Researcher: The target is a SEL1-like repeat protein from Escherichia coli, or possibly one domain of it, and the binder is an 88-residue minibinder.

Target sequence: MKSLNGAGREKASRACYFIGSQYLSGHGVTQNNDLAVAWFYLAAKLGLPEAIEYISGIEKQFSAEMLKPARIEANRINAKHYLVQIPFPELLAESEAEVVVKGAK

Starting binder: SIEELAKGLNPRERRFFRLLKRVLKKFERNLEEAKSEAEIELIKVIALAWLEELFERAKSPKMREIVREFKKEIKRLAREAKRKLRAS

Structure prediction before any mutation:
Amino acid sequence: MKSLNGAGREKASRACYFIGSQYLSGHGVTQNNDLAVAWFYLAAKLGLPEAIEYISGIEKQFSAEMLKPARIEANRINAKHYLVQIPFPELLAESEAEVVVKGAK
Amino acid sequence: SIEELAKGLNPRERRFFRLLKRVLKKFERNLEEAKSEAEIELIKVIALAWLEELFERAKSPKMREIVREFKKEIKRLAREAKRKLRAS
């Protein structure tokens, strides 16, 4: 019982998508493409059709290597909010290691 | 008030109340870090989802009433946070 119910899941997915849009445009936050895509990933994993379509398009344009920073950020955001199961389990170690390194800087 | 509802709880009710307080504390901490109204909305949705799960576990009308009061407080704090963000 760690997942959001249907109505809560839908509302969370739309909030994630809107946050992603803010980072994409720099509206209210400093513009950041990796964070924008990270939030869109979470919206898509929560089932938002608009985000699924956006992510599908991004994945056709950019390699997994180019998208890796955004996927790491999606893991970090999810660790804070527990929105979904770990979005990118293969990157979990790097997501945790980078946080430790950032604390040193 | 939430403090008033805590009076006279038996041990089971008090354990339940402490779970609700943990949800509220996490919500308040996340609310302090929120940088946009969209983040405030997300944090609210998550907290309310946790409270709904606890509501389903509530065994008595009193426990259910306490959950409803926690839901009201979450919504109130989110509204206040949005107002403060708009004013800044």
């Amino acid at each position: 019982m760690k997942s959001l119910n249907g109505a809560g899941r839908e509302k969370a997915s739309r909030a994630c998508y809107f946050i992603g849009s803010q980072y994409l445009s720099g509206h209210g936050v400093t513009q950041n493409n990796d964070l924008a895509v990270a939030w869109f990933y979470l919206a898509a994993k929560l089932g938002l059709p608009e985000a699924i379509e956006y992510i599908s398009g991004i994945e056709k344009q950019f390699s997994a290597e180019m998208l890796k920073p955004a996927r790491i950020e999606a893991n970090r955001i999810n660790a804070k909010h527990y929105l979904v199961q770990i979005p990118f389990p293969e990157l979990l170690a790097e997501s945790e290691a980078e946080v430790v390194v950032k604390g040193a800087k | 008030s939430i403090e008033e509802l805590a009076k006279g709880l038996n041990p089971r009710e008090r354990r339940f109340f402490r779970l609700l307080k943990r949800v509220l504390k996490k919500f308040e901490r996340n609310l302090e870090e929120a940088k946009s109204e969209a983040e405030i909305e997300l944090i609210k949705v998550i907290a309310l989802a946790w409270l709904e799960e606890l509501f389903e576990r509530a065994k008595s009308p009193k426990m259910r009433e306490i959950v409803r009061e926690f839901k009201k407080e979450i919504k109130r704090l989110a509204r206040e946070a949005k107002r403060k963000l708009r004013a800044s």

What is the site like?

Modeller: It is a largely hydrophobic helical surface around Ala15, Phe18, Ile19 and Trp39, flanked by the target's N-terminus and the stretch from Lys80 to Leu83. The binder meets it mainly with helix 3. All structures and binding outcomes here are computed estimates, untested by experiment. Each round is compared with the reference, the best design so far.

Researcher: Round one is Ala38Ser. The binder's Ala38, in helix 3, rests against the target's Phe18. What happens?

Modeller: Predicted affinity is essentially unchanged, so the reference stays. Serine keeps the Phe18 contact, reaches Ile19 and hydrogen-bonds to the target's Gln22. It seems small enough to fit, but the bond may only repay the cost of taking its hydroxyl out of water.

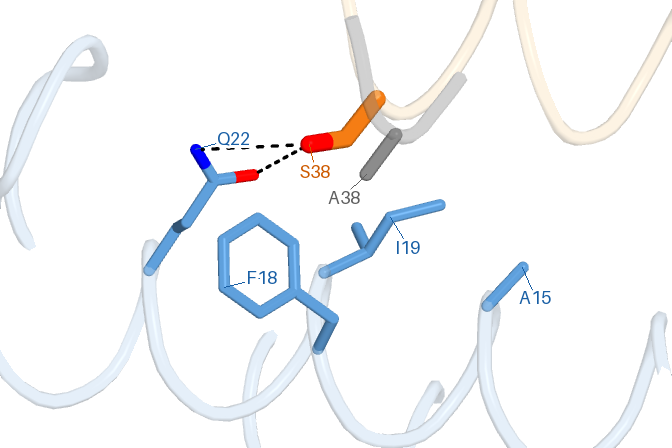
Ala38Ser near the target's Phe18, Ile19 and Gln22, with the old side chain gray, the new one orange and target residues blue. These views use one predicted model apiece and draw its polar contacts as dashes; the discussion ignores those that don't recur across predictions.

Researcher: Round two combines Ile46Lys, Glu52Gly and Glu53Ala in helix 3. Ile46 packs against the target's His81 and Leu83, while neither glutamate has a steady partner.

Modeller: This variant is less likely to bind, by the model, and is dropped. It has no reliable placement on the target. Lysine may bury a charge and glycine may loosen the helix, but their effects cannot be separated.

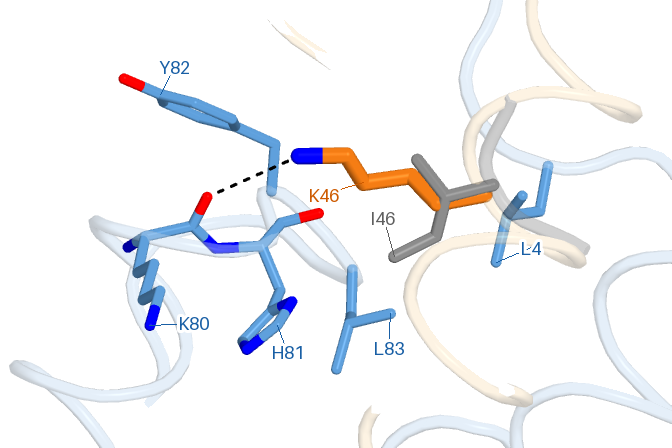
Ile46Lys beside the target's Leu4, His81 and Leu83.

Researcher: What about Leu77Ile in round three? Leu77 is in the binder's helix 4 and makes no lasting contact with the target.

Modeller: Expected affinity holds level, and leucine stays. Isoleucine also remains clear of the target, so this conservative replacement probably leaves the interface alone.

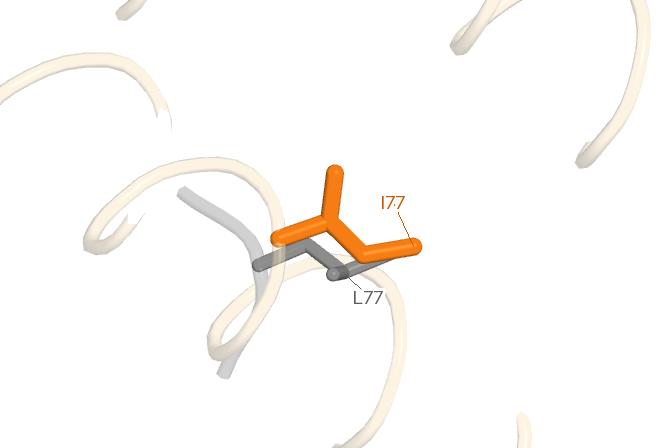
Leu77Ile, with no target residue close enough to be drawn.

Researcher: Round four is Glu33Asp, in helix 2. Glu33 forms a salt bridge with the target's Lys80.

Modeller: The model finds binding about as likely as before, and the reference stands. Aspartate preserves the salt bridge, presumably because the flexible lysine can meet a shorter partner.

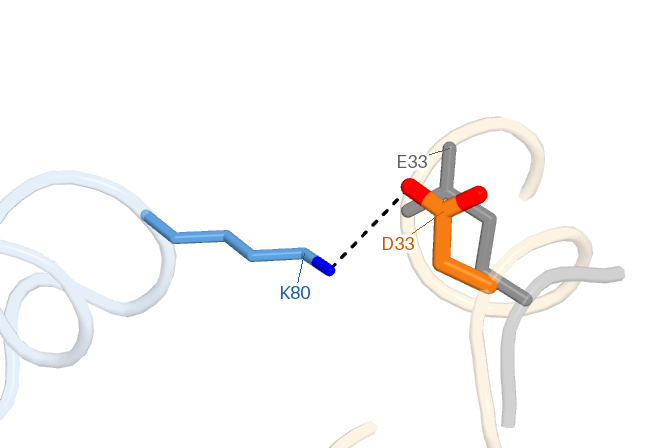
Glu33Asp and the target's Lys80.

Researcher: Round five makes the same replacement in helix 3, Glu39Asp. The binder's Glu39 only grazes the target's Ile19 and Trp39.

Modeller: Predicted affinity decreases, so glutamate stays. The variant has no dependable bound arrangement, and such faint original contacts do little to explain why. Glutamate's longer reach or greater preference for helices may matter.

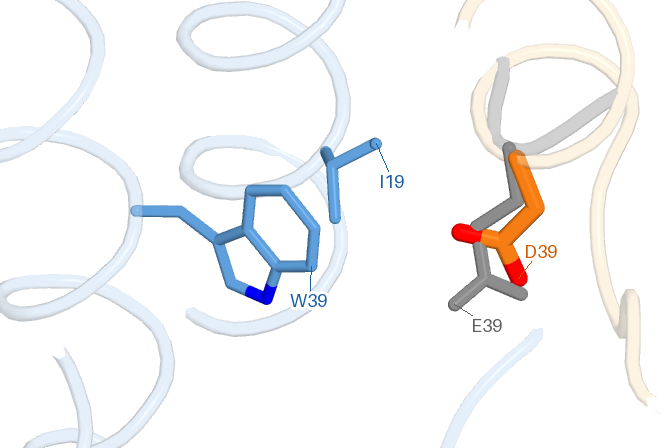
Glu39Asp, laid onto the earlier design's pose, near the target's Ile19 and Trp39.

Researcher: Round six pairs Asn30Ala with Ala38Glu. Asn30, in helix 2, brushes the target's Lys80 and His81, and Ala38 sits against Phe18.

Modeller: Together they are expected to reduce affinity, and neither is kept. The model cannot settle on a complex. A larger, charged side chain could be awkward beside Phe18, though losing the asparagine may contribute too.

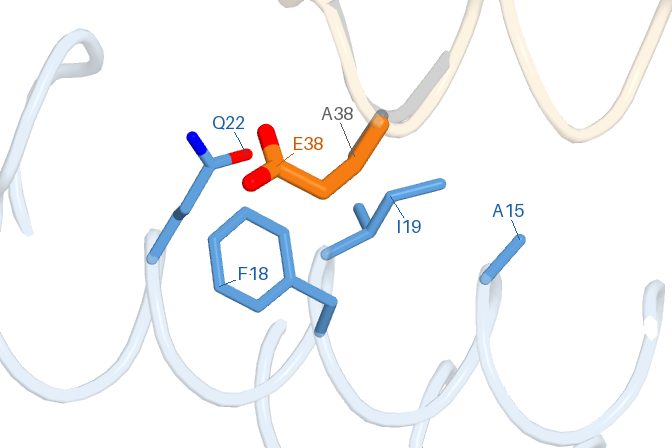
Ala38Glu, laid onto the earlier design's pose, near the target's Phe18, Ile19 and Gln22.

Researcher: And Ala38Arg alone in round seven, at that same contact with Phe18?

Modeller: Binding becomes less likely, by the model, so alanine remains. Again no trustworthy pose emerges. Since serine is tolerated, I infer that this spot accepts some polarity but poorly accommodates a long, charged side chain.

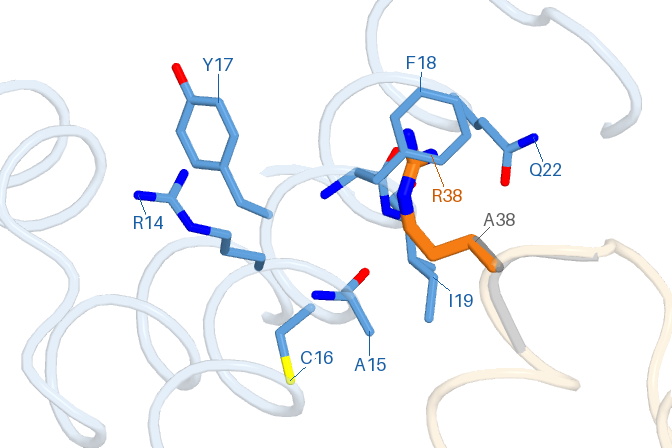
Ala38Arg, laid onto the earlier design's pose, among the target's Ala15, Phe18, Ile19 and Gln22.

Researcher: Round eight is Ala49Asp, further along helix 3. Ala49 makes only a glancing contact with the target's Leu4.

Modeller: Predicted affinity increases, and this becomes the reference. Asp49 presses against Leu4 and hydrogen-bonds to the backbone of the target's Asn5. Loops often leave backbone NH groups available, and a short carboxylate is well suited to accept a bond from one. That plausibly anchors the target's N-terminal segment.

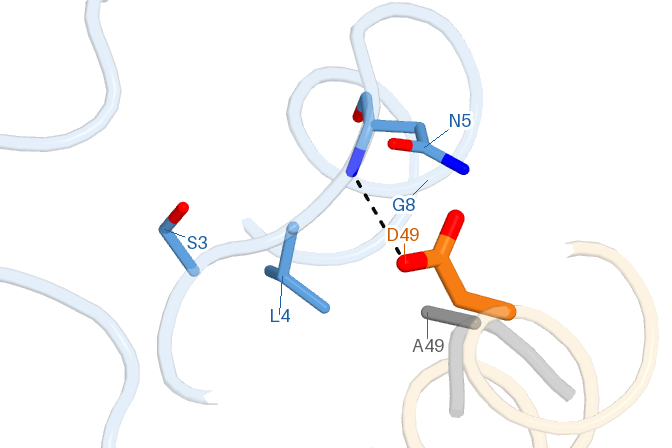
Ala49Asp beside the target's Ser3, Leu4, Asn5 and Gly8.

Researcher: Round nine brings Ser36Pro, Leu42Tyr and Trp50Phe. In the current reference, the loop residue Ser36 hydrogen-bonds to the target's Gln22. In helix 3, Leu42 nestles among the target's Ala12, Ala15, Cys16, Ile19 and Trp39, and Trp50 lies against Met1.

Modeller: The combination is expected to reduce affinity and is set aside. The binder shifts on the target. Pro36 trades the hydrogen bond for packing against Gln22, Tyr23 and Val29. Tyr42 keeps leucine's neighbours and adds His81, while Phe50 lies against the target's Phe88 and Leu91 instead of Met1.

Elsewhere, the binder's Arg12 forms a salt bridge with Glu94 and touches Ala97, its Arg15 meets Glu94, and its Ile46 loses Leu83. The new contacts apparently fail to make up for the disturbed fit. Tyrosine's bulk could drive the shift, but no replacement is isolated.

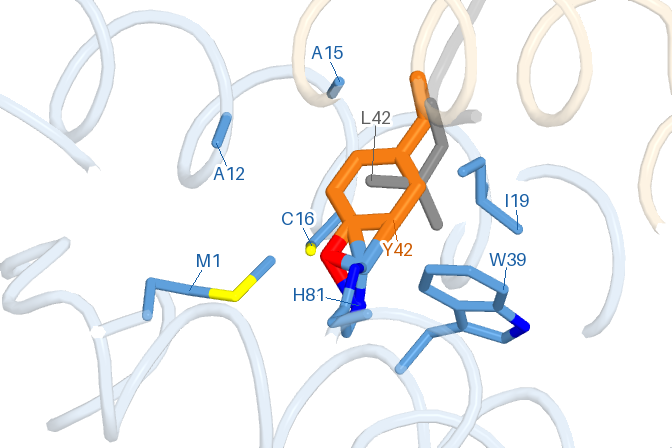
Leu42Tyr, with the old binder laid onto the new pose, near the target's Ala15, Cys16, Ile19, Trp39 and His81.

Researcher: Round ten is Glu39Lys. In this reference, Glu39 leans on the target's Ile19.

Modeller: Predicted affinity decreases sharply, and the replacement is discarded. No convincing complex forms. A positive charge may sit badly near the target's Lys80 and His81. Because aspartate also does poorly, the position seems to need glutamate's shape as well as its charge.

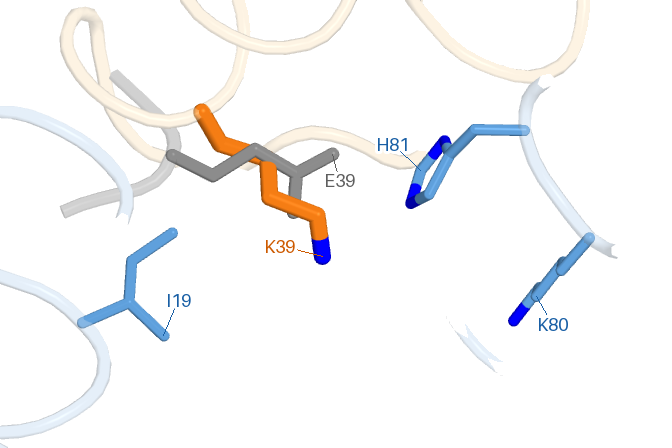
Glu39Lys near the target's Ile19, Lys80 and His81.

Researcher: Round eleven combines Lys26Asp, Ala38Trp and Glu39Ala. Lys26, in helix 2, hydrogen-bonds to the backbone of the target's Lys80. Ala38 now touches Phe18 and Ile19, and Glu39 touches Ile19.

Modeller: This design is far less likely to bind, by the model, so the reference is retained. Its placement is uncertain. Aspartate cannot donate lysine's hydrogen bond, tryptophan may crowd Phe18, and alanine removes a glutamate that has already proved sensitive. Any of these could contribute.

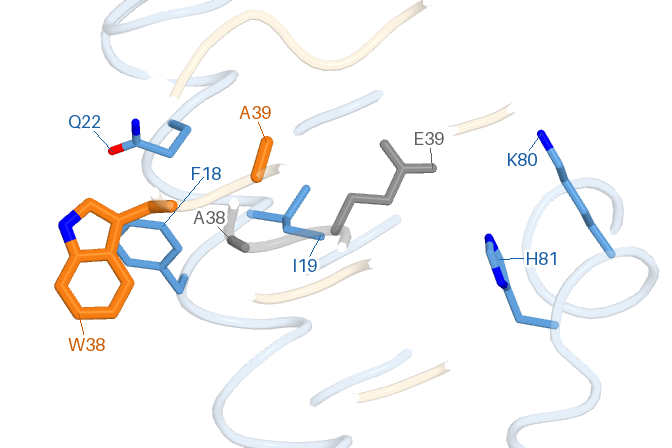
Ala38Trp and Glu39Ala near the target's Phe18, Ile19, Gln22 and His81.

Researcher: Round twelve pairs Val45Ile with Glu53Gln, both in helix 3. Val45 contacts the target's Gly8, Lys11 and Ala12, and Glu53 just skims Met1.

Modeller: The pair is expected to enhance affinity, and both join Asp49 in the reference. Ile45 packs against Lys11 and Ala12, while Gln53 lies along the target's Lys2 and hydrogen-bonds to the backbone of Ser3. The binder's Ile43 gains contact with His81, and its Ser36 loses the bond to Gln22. Isoleucine may fill the space better, and glutamine's amide can both donate and accept hydrogen bonds, but the credit belongs to the pair.

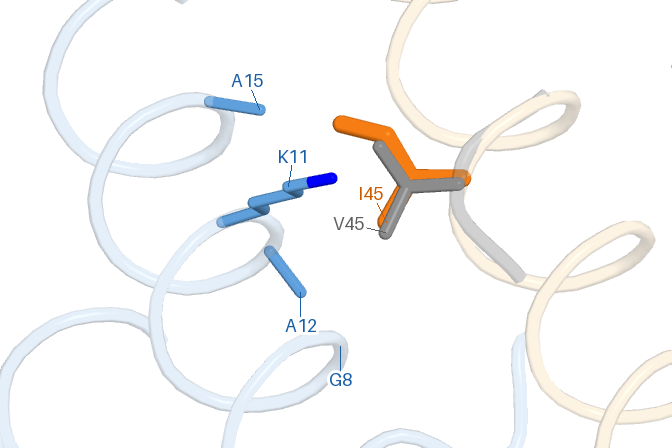
Val45Ile beside the target's Gly8, Lys11, Ala12 and Ala15.

Researcher: Round thirteen joins Glu33Asp to Ala38Pro. Glu33 packs against the target's Lys80 as well as forming the salt bridge, and Ala38 touches Phe18 and Ile19.

Modeller: Here predicted affinity decreases, and neither is carried forward. Asp33 keeps the salt bridge but loses the packing. Pro38 keeps Phe18 and exchanges Ile19 for Gln22. Glu33Asp alone was neutral in the starting design, so I suspect proline, whose rigid ring may alter how this end of the helix sits.

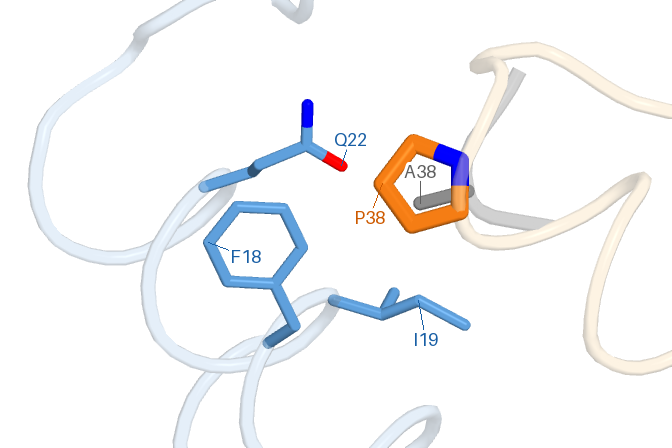
Ala38Pro near the target's Phe18, Ile19 and Gln22.

Researcher: Round fourteen is Lys35His. Lys35, in a binder loop, lightly touches the target's Tyr23 and Val29.

Modeller: There is no appreciable change in predicted affinity, and the reference stays. Histidine brushes the same residues and Gly28. Both side chains are probably too peripheral to contribute much.

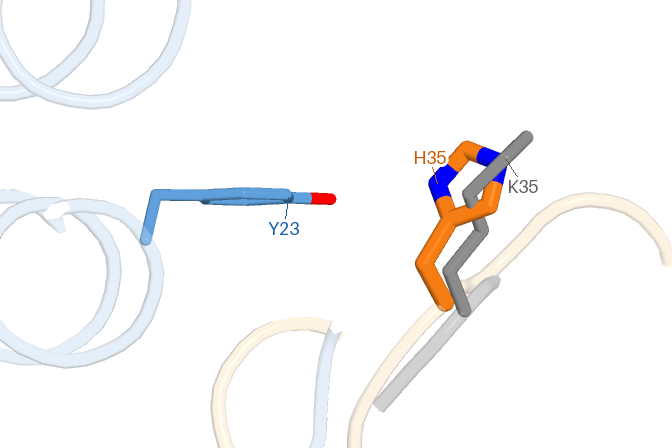
Lys35His near the target's Tyr23.

Researcher: Round fifteen has Ala38Glu, Leu42Met and Gln53Phe. Ala38 meets Phe18 and Ile19, and Leu42 occupies the patch around the target's Ala15, Cys16 and Trp39. Gln53 contacts Lys2 and bonds to the Ser3 backbone.

Modeller: They are expected to reduce affinity greatly, and all are dropped. The model finds no credible docked structure. Glutamate again puts bulk and charge beside Phe18, methionine is more flexible than leucine, and phenylalanine cannot make glutamine's hydrogen bond. How the loss divides among them is unknown.

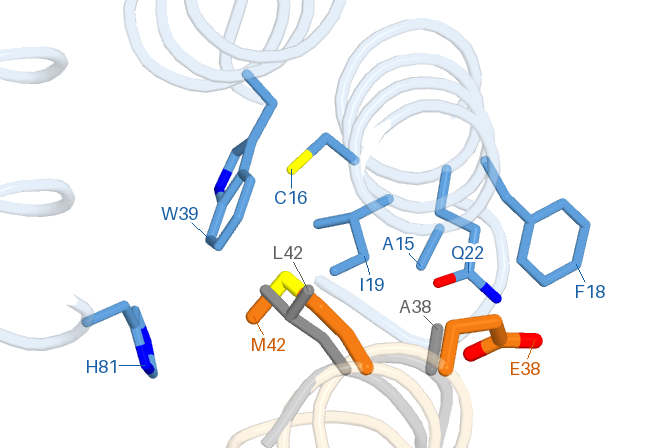
Leu42Met and Ala38Glu, laid onto the earlier design's pose, near the target's Ala15, Phe18, Ile19 and Trp39.

Researcher: Round sixteen combines Lys35His, Ile46Val and Met63Glu. Lys35 grazes the target's Tyr23 and Val29, Ile46 packs against His81 and Leu83, and Met63, in helix 4, has no steady target contact.

Modeller: This variant is more likely to bind, by the model, and becomes the reference with all three replacements. His35 remains peripheral, Glu63 stays off the interface, and Val46 contacts the target's Leu4 instead of isoleucine's partners. The binder's Asn30 gains a hydrogen bond to the Lys80 backbone, and its Glu39 gains one to His81. The smaller valine may let these polar groups settle into place. Lys35His alone was neutral, but an indirect contribution from Glu63 cannot be excluded.

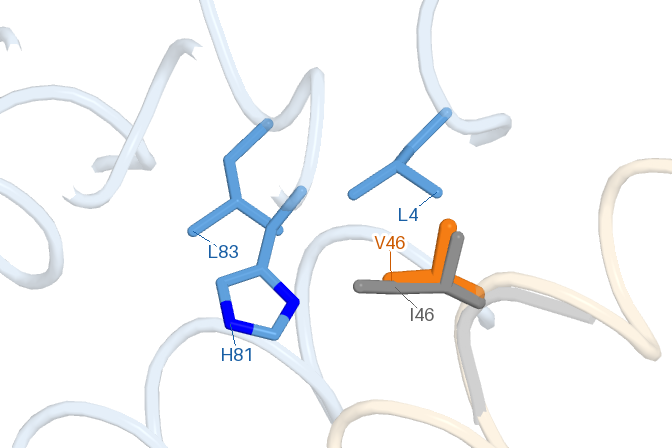
Ile46Val among the target's Leu4, His81 and Leu83.

Researcher: Which design is best overall?

Modeller: That one, carrying Lys35His, Val45Ile, Ile46Val, Ala49Asp, Glu53Gln and Met63Glu. Its predicted affinity is far higher than the starting design's, and its interface is modelled with confidence.

Final binder: SIEELAKGLNPRERRFFRLLKRVLKKFERNLEEAHSEAEIELIKIVALDWLEQLFERAKSPKEREIVREFKKEIKRLAREAKRKLRAS

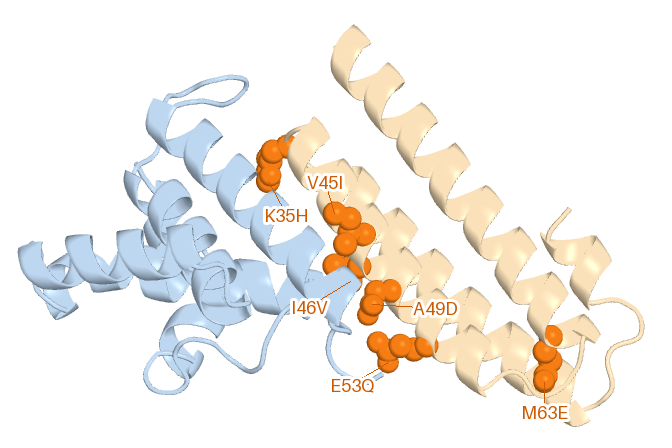
The whole final complex, with the target pale blue, the binder pale orange and side chains that differ from the start as orange spheres.

Researcher: So what does this target want from a binder?

Modeller: The predictions favor a helix with a closely fitted hydrophobic centre. The binder's Leu42 sits among the target's Ala12, Ala15, Cys16, Ile19, Trp39 and Leu83. Around it, aliphatic side chains at 43, 45 and 46 meet His81, Lys11 with Ala12, and Leu4, respectively. Position 38 needs something small against Phe18, such as alanine or serine.

Polar anchors are favored on both flanks. At the target's N-terminus, Asp49 bonds to Asn5 and Gln53 to the Ser3 backbone, while Trp50 and Leu54 cover Met1. On the other flank, the binder's Lys26 and Asn30 bond to the Lys80 backbone, an acidic residue at 33 pairs with that lysine's charge, and Glu39 bonds to His81.

The predictions argue against large or charged side chains at binder position 38, probably proline there too, and against shortening Glu39 or reversing its charge. Lysine at 46 and tyrosine or methionine at 42 also look unpromising, though they appear only alongside other replacements.